# Fitting a nanobody to a strand surface of a universal stress protein

This site asks a binder to cover oily side chains while accommodating the charges and backbone polar groups beside them. It lies on the strands and flanking helices of a nucleotide-binding universal stress protein of the UspA family, from Actinomycetes.

Target sequence: MDTGPVVVGVDGGPDSRRALIWAADYARTVDAPLIALTAFDVAPVFGPYAMSGAESPKKLEEQARQVLADTVRDTLGPDAVVQQLVMRGHPAESIVAASRDARLVVVGSRGRGGFAGMLLGSVSQHVVPHAHCPVVVLPRRDAD

Starting nanobody (VHH): EVQLVESGGGLVQAGGSLRLSCVASGISFFRSETAWYRQPPGNERDWVATILGSITNYADSVKGRFTVSRDNAKNTLYLQMNSLEPEDTATYYCWDQQNKIWGQGTLVTVSS

Folding the sequences together gives this model.
């Protein structure tokens, strides 16, 4: 019997909101902690946007925290009990790292995945083959 | 009353090790994202490491040398610092994201 949290990746988009709803219901059903995880990337690249005065690492972190908090509140309500984690790094790698101790990882699909295909967004494409636990990928609905 | 108290700082020679502790009272770390930050002399406070549960995240400058951990039974956050360099000289602060509080800091001085 698996132990550990259910981890859901959140980027504020509609696919991640559906993933969050599904993950919350599943975590409640199995009596597991729910961790909503987002990441912001402060990669050391040369050039103005990596170290620009417009977007400091503190500012990027605060923006990521705001998106995460707003998404949880808007999706699950203000009283939802969800652990929230902001990681610095690439979103897909952050989710793979978290999967080592998770019973389940939940991600949305995105990109052009709403037409006919089994297309996965770049994050889910990386997470599925590298995760250390089961992965649920929520496909995009036609009406979305 | 919510309080975070850091300890374990001191003077150490380059290449040495220290272990910092942060004890929380009035709150539990169990469900909270917690972190270590440091403020070098004359500079702003910089992120060092984050932990929630067993999930950890490190600044590139400390990766492989520092380890963050947490003992929920003791309500204590730790930072094990190995292979210390003079550039690690700073006041180290504990941060609790859920309650948005800082500790008072513990000074680490690394001499060459």
């Amino acid at each position: 019997m698996d132990t550990g949290p259910v981890v859901v990746g959140v980027d504020g988009g509609p696919d991640s909101r559906r993933a969050l709803i599904w993950a919350a219901d599943y975590a409640r059903t199995v009596d597991a902690p729910l961790i909503a995880l987002t990441a912001f990337d402060v990669a050391p690249v040369f050039g103005p946007y990596a170290m620009s005065g417009a977007e400091s690492p503190k500012k990027l972190e605060e923006q990521a925290r705001q998106v995460l908090a707003d998404t949880v509140r808007d999706t699950l309500g203000p009283d939802a009990v969800v652990q929230q984690l902001v990681m610095r790094g690439h979103p897909a790698e952050s989710i793979v790292a978290a999967s080592r101790d998770a019973r389940l990882v939940v991600v949305g699909s995105r990109g052009r995945g709403g037409f006919a295909g089994m297309l996965l967004g770049s994050v889910s494409q990386h997470v599925v083959p590298h995760a250390h636990c089961p992965v649920v990928v929520l496909p995009r609905r036609d009406a979305d | 009353e919510v309080q975070l108290v850091e300890s374990g700082g001191g003077l150490v020679q380059a290449g040495g090790s220290l272990r910092l502790s942060c004890v929380a009272s009035g709150i539990s770390f169990f469900r909270s994202e917690t972190a270590w930050y440091r403020q070098p002399p004359g500079n702003e406070r910089d992120w060092v490491a984050t932990i929630l549960g067993s999930i950890t995240n490190y600044a590139d400058s400390v990766k492989g040398r520092f380890t963050v951990s947490r003992d929920n039974a003791k309500n204590t956050l730790y930072l094990q610092m190995n292979s210390l360099e003079p550039e690690d000289t700073a006041t180290y602060y504990c941060w609790d994201q859920q309650n948005k509080i800082w500790g008072q800091g513990t000074l680490v001085t690394v001499s060459s």

All structures and binding outcomes here are computed predictions, not measurements. Numbering runs sequentially along each chain, without an antibody scheme, and residues belong to the nanobody unless marked as the target's.

In the starting model, CDR2 lays L52 against target I35 and L85, I55 against target L85 and A98, and N57 against target M87. In CDR1, E33 pairs with target R65, although it also lies near the like charge of target E61. Each mutant is made from, and compared with, the parent sequence, meaning the best design so far.

## R31K and N57A

Is it correct that the R31K, N57A mutant outperforms the parent sequence?

Prediction: No; it is expected to bind far worse and is discarded.

In the parent, R31 in CDR1 rests against target Q83, while N57 touches target M87 and hydrogen-bonds to the backbone of target R88. Lysine preserves the charge at 31, but alanine has no side-chain amide for hydrogen bonding, which may explain why the mutant cannot be placed reliably.

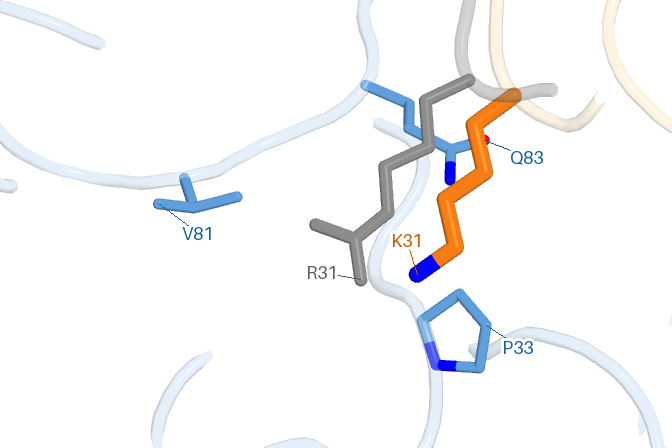
R31K overlaid on the parent pose, with the old side chain gray, the new one orange, and target P33, V81 and Q83 blue. These views use one predicted model apiece and draw its polar contacts as dashes; the discussion ignores those that don't recur across predictions.

## S32H and N99A

Do S32H and N99A strengthen or weaken the complex?

Prediction: They strengthen the modelled complex, and both are carried forward.

Neither position 32 in CDR1 nor position 99 in CDR3 holds a lasting contact with the target, before or after. The contacts do not explain this gain.

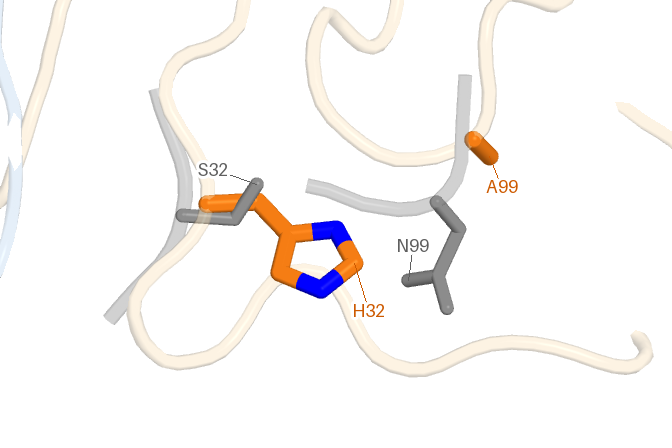
S32H and N99A, with no target residue close enough to draw.

## S28T and G53Q

Do S28T and G53Q tend to improve or spoil binding?

Prediction: They tend to improve computed binding, and both join the parent sequence.

Position 28 in CDR1 stays out of steady contact. In CDR2, glycine offers the target nothing, whereas Q53 lies against target I35 and Q83 and hydrogen-bonds to the latter. That added reach is a plausible source of the gain, although neither replacement is tested alone.

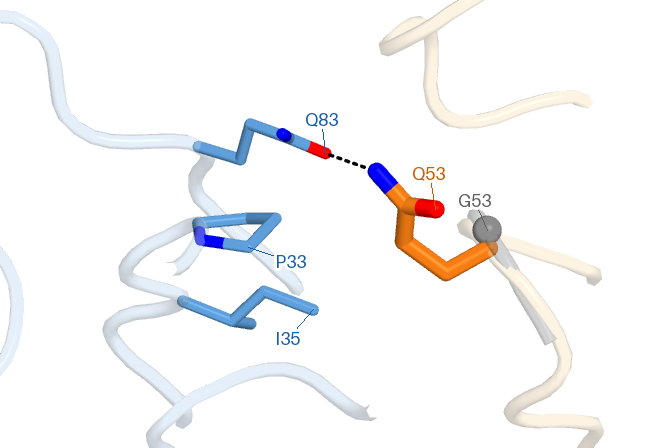
G53Q with target P33, I35 and Q83.

## I55Y and N57R

Is it fair to say that the I55Y, N57R mutant outperforms the parent sequence?

Prediction: No; its predicted binding is much poorer, and the parent stands.

I55 supplies compact hydrophobic contact with target L85 and A98, and N57 bonds to the backbone of target R88. The mutant has no dependable bound arrangement, perhaps because the larger side chains crowd this stretch of CDR2.

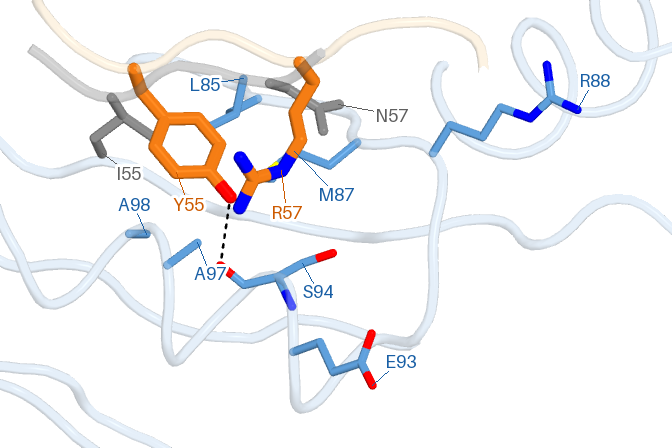
I55Y and N57R with target L85, M87, R88 and A98.

## L52R and N57Y

Is the complex stronger or weaker with L52R and N57Y?

Prediction: It is expected to be far weaker, so neither is kept.

The parent's L52 nestles among target I35, Q83 and L85. Arginine would bring charge into that largely nonpolar patch, while tyrosine removes the N57 amide beside the target backbone. Either could explain why no convincing complex emerges.

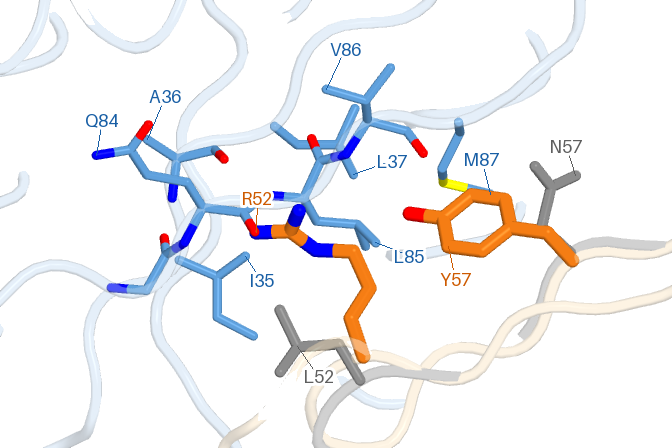
L52R and N57Y overlaid on the parent pose, with target I35, L85 and M87.

## E33D and L52V

Would E33D and L52V improve or spoil binding?

Prediction: They badly spoil modelled binding and are dropped.

E33 forms a salt bridge with target R65 and, like L52, touches target L85. Each replacement keeps the chemical character but removes a carbon. The mutant's placement is uncertain, suggesting that reach matters at one or both positions.

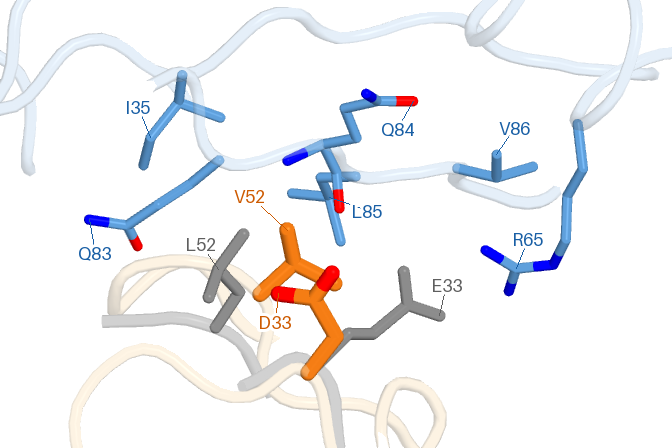
E33D and L52V overlaid on the parent pose, with target I35, R65 and L85.

## F30S and S54K

Does the F30S, S54K mutant outperform the parent sequence?

Prediction: Yes; it is predicted to bind better and becomes the parent.

In CDR1, S30 grazes target Q83, where F30 has no steady contact. In CDR2, K54 lies against target D101, as serine does. Lysine's positive charge may suit that acidic neighbor, although no salt bridge appears. E33 also loses its close approach to target E61, possibly easing repulsion. These contributions cannot be separated.

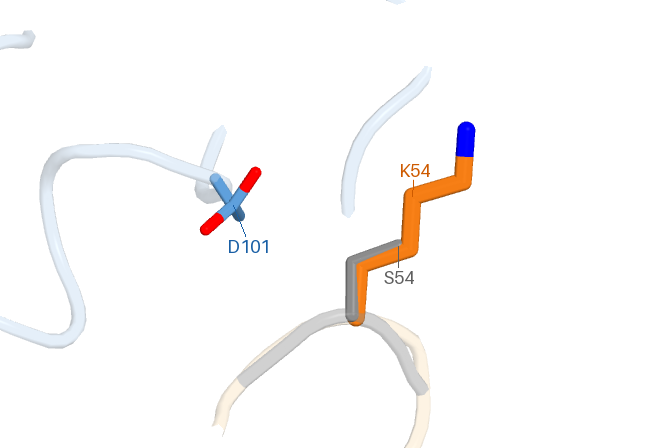
S54K with target D101.

## S30V and E33H

Do S30V and E33H strengthen or weaken the complex?

Prediction: They greatly weaken the computed complex and are not retained.

S30 only brushes target Q83, but E33 pairs with target R65, touches target L85 and hydrogen-bonds to the backbone of target V86. Mostly neutral histidine is a poor substitute for that carboxylate, a likely reason the mutant finds no settled position.

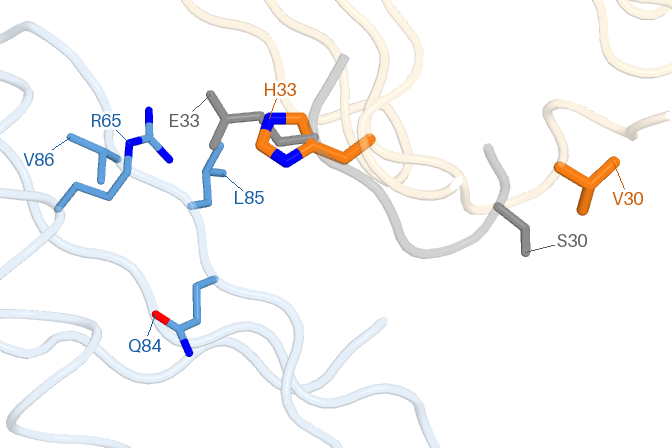
S30V and E33H with target R65, L85 and V86.

## R31V and L52F

Are R31V and L52F likely to improve or spoil binding?

Prediction: They spoil predicted binding severely, leaving the parent unchanged.

V31 loses arginine's contact with target Q83, while F52 still meets target I35, Q83 and L85. Nearby, I55 gains target M87, but Q53 loses target I35, and E33 gives up its bond to target V86 and approaches target E61. The larger ring may keep leucine's partners at the cost of displacing its neighbors.

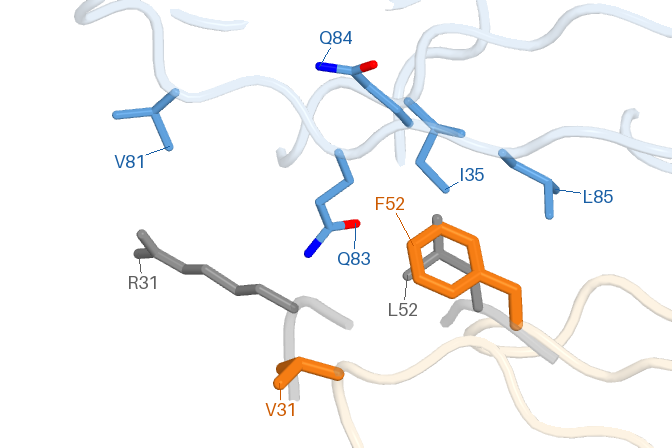
R31V and L52F with target I35, Q83 and L85.

## E33Y and L52S

Is it correct that the E33Y, L52S mutant outperforms the parent sequence?

Prediction: No; it is expected to bind far less well and is set aside.

No reliable complex is obtained. Tyrosine cannot reproduce the E33 salt bridge to target R65, and small, polar serine probably leaves target I35 and L85 poorly covered.

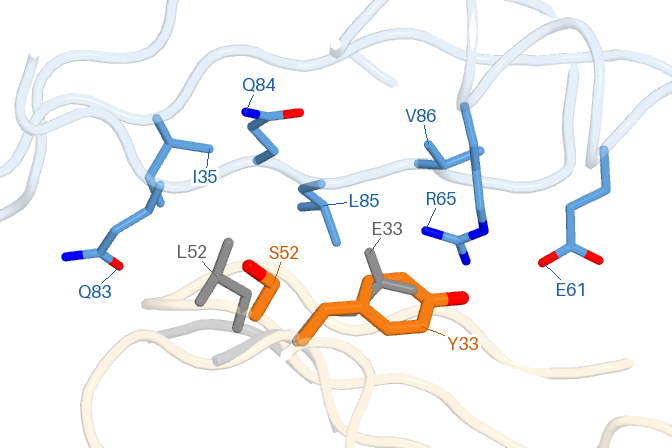
E33Y and L52S overlaid on the parent pose, with target I35, R65 and L85.

## L52F and K54I

Do L52F and K54I make the complex stronger or weaker?

Prediction: They make the modelled complex much weaker, so the parent remains.

Phenylalanine adds bulk where leucine fits against target I35, Q83 and L85, and isoleucine removes the positive charge beside target D101. Both could hurt, but the mutant's position is too uncertain to show how.

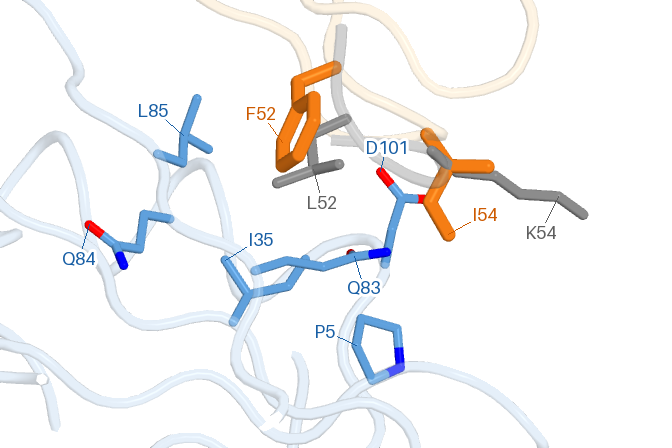
L52F and K54I with target I35, L85 and D101.

## K54L and I55S

Do K54L and I55S tend to improve or spoil binding?

Prediction: They spoil computed binding by a wide margin and are discarded.

Leucine would put a nonpolar group beside acidic target D101, and serine a polar one against target L85 and A98. These apparent mismatches may be why no clear binding mode results.

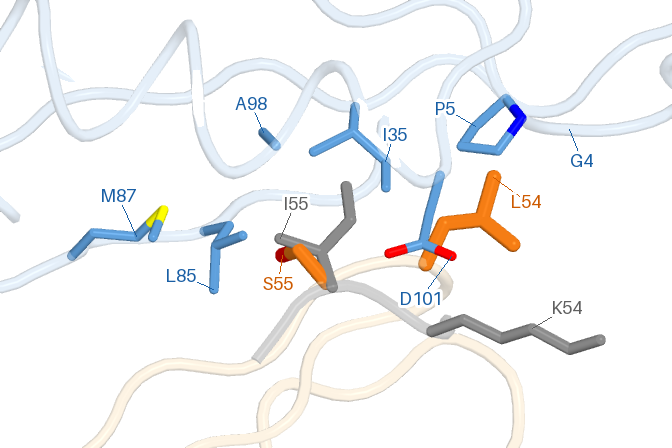
K54L and I55S overlaid on the parent pose, with target L85, A98 and D101.

## I55E and Q97W

Does the I55E, Q97W mutant outperform the parent sequence?

Prediction: No; its predicted binding falls far short, and neither replacement stays.

Glutamate would place a charge against target L85 and A98, where shedding water is probably costly. In CDR3, tryptophan adds bulk where Q97 leans on target R65. The mutant lacks a trustworthy placement, so its own contacts are unknown.

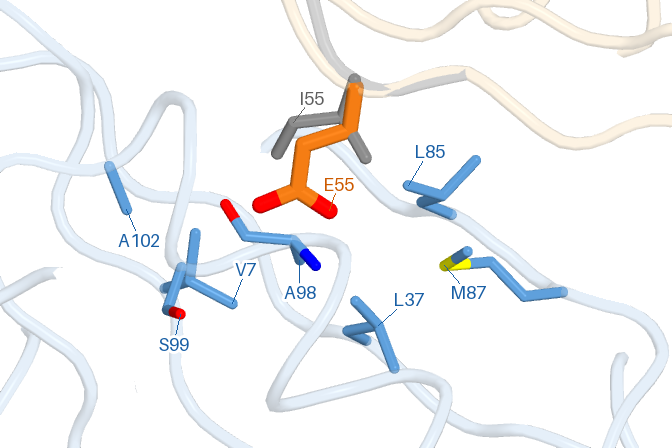
I55E overlaid on the parent pose, with target L85, M87 and A98.

## E33D and K54S

Do E33D and K54S strengthen or weaken the complex?

Prediction: They sharply weaken the modelled complex and are dropped.

Aspartate shortens the reach toward target R65 and V86, and serine removes the charge near target D101. The mutant has no well-defined orientation. Since earlier parents dock with S54, suspicion falls more on E33D, although this pair does not isolate it.

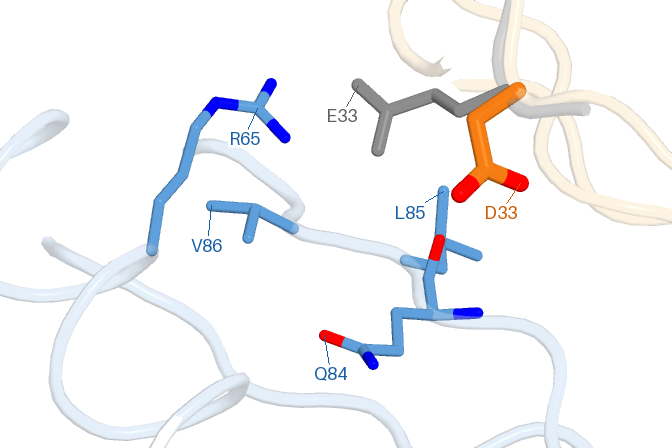
E33D overlaid on the parent pose, with target R65, L85 and V86.

## K54Y and N57M

Would K54Y and N57M improve or spoil binding?

Prediction: They are expected to spoil it greatly, and the parent stands.

Tyrosine substitutes a neutral ring for the lysine beside target D101. Methionine might suit target M87, but it cannot replace asparagine's hydrogen bond to the backbone of target R88. Those losses may account for the absence of a credible complex.

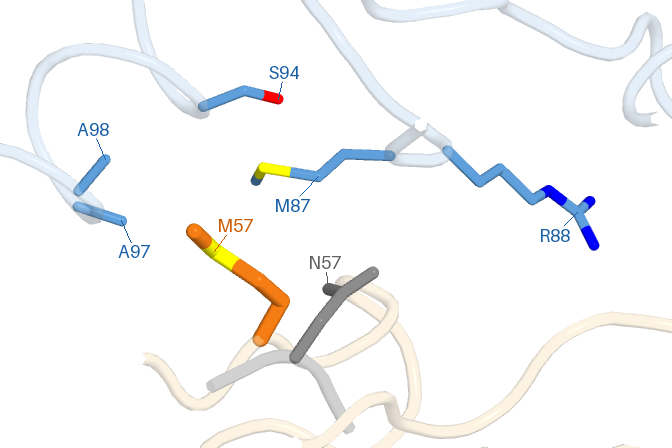
N57M with target M87, R88 and S94.

## Q53W and K54S

Is it fair to say that the Q53W, K54S mutant outperforms the parent sequence?

Prediction: No; its computed binding is far worse, and it is not kept.

W53 retains a hydrogen bond to target Q83 but trades target I35 for target P5 and P33. The backbones of S54 and R31 now hydrogen-bond to target D101 and Q83, respectively, in place of packing. Framework E44 gains a salt bridge to target K58 and I55 reaches target M87, yet E33 loses its bond to target V86. The interface seems to shift, with the new contacts failing to repay the losses.

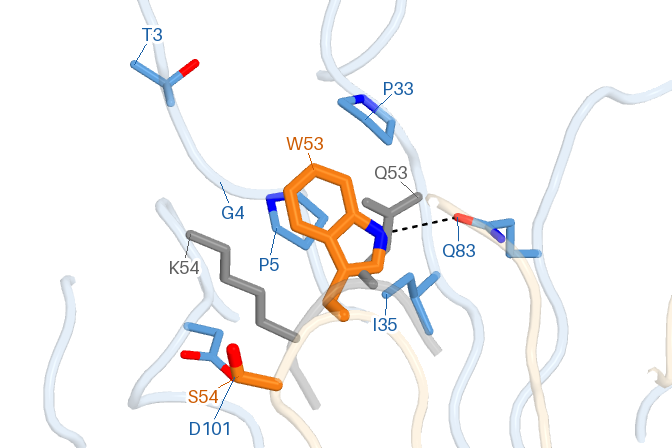
Q53W and K54S with target P5, P33, I35, Q83 and D101.

## L52T and T56F

Is the complex stronger or weaker with L52T and T56F?

Prediction: It is expected to be much weaker, so both are discarded.

Threonine offers less nonpolar surface than leucine to target I35 and L85. In the same loop, T56 only skims target M87, and a bulky ring there might disturb the loop's shape. No dependable structure of the complex is available to check either idea.

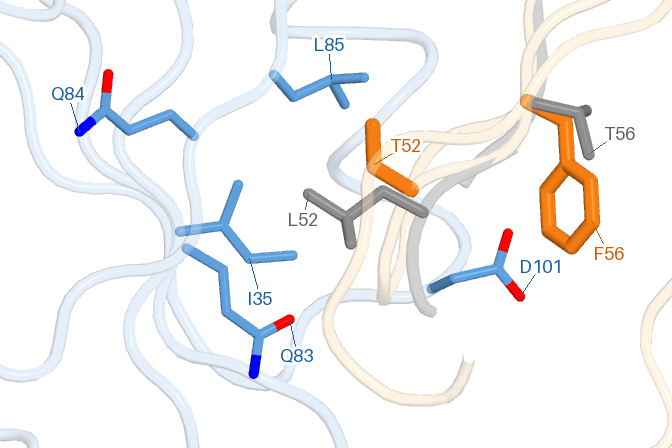
L52T and T56F overlaid on the parent pose, with target I35, Q83 and L85.

## Q53S and N57K

Are Q53S and N57K likely to improve or spoil binding?

Prediction: They spoil predicted binding heavily, and the parent is retained.

Serine is probably too short to keep the Q53 contacts with target I35 and Q83. Lysine exchanges the N57 amide for a long, positive side chain near target R88, itself positive. Where this mutant would sit is unresolved.

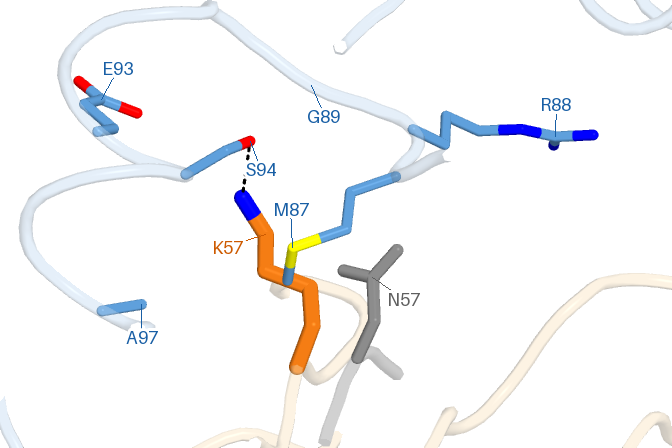
N57K with target M87, R88 and E93.

## What this target wants from a binder

The best design carries S28T, F30S, S32H, G53Q, S54K and N99A. It is predicted to bind far better than the start, with a confidently modelled interface.

Final sequence: EVQLVESGGGLVQAGGSLRLSCVASGITFSRHETAWYRQPPGNERDWVATILQKITNYADSVKGRFTVSRDNAKNTLYLQMNSLEPEDTATYYCWDQQAKIWGQGTLVTVSS

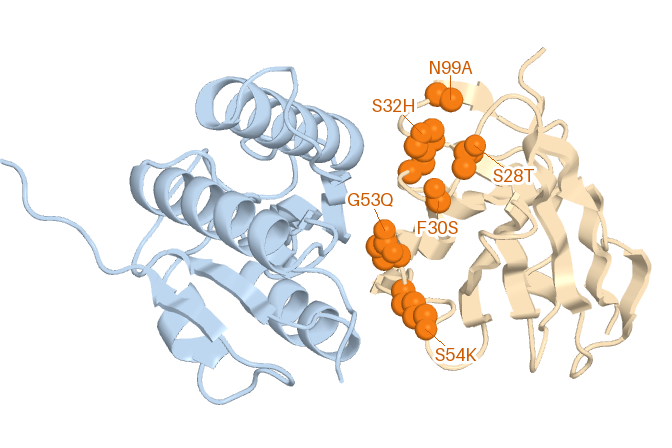
The whole final complex, with the target pale blue, the nanobody pale orange, and side chains that differ from the start as orange spheres.

The predictions favor an aliphatic center, with L52 and I55 covering target I35, L85 and A98. Around it they favor polar side chains of particular lengths: glutamate at 33 for target R65 and the target V86 backbone, asparagine at 57 for the target R88 backbone, glutamine at 53 for target Q83, and lysine at 54 beside target D101. R31, framework W47 and Q97 complete the rim against target Q83, R88 and R65, respectively.

The predictions disfavor charged, small polar or aromatic side chains at 52 and 55, and every replacement tried at 33 and 57. Even mutants with conservative changes such as E33D or L52V fare badly. Because all replacements come in pairs, these preferences for individual positions remain inferences.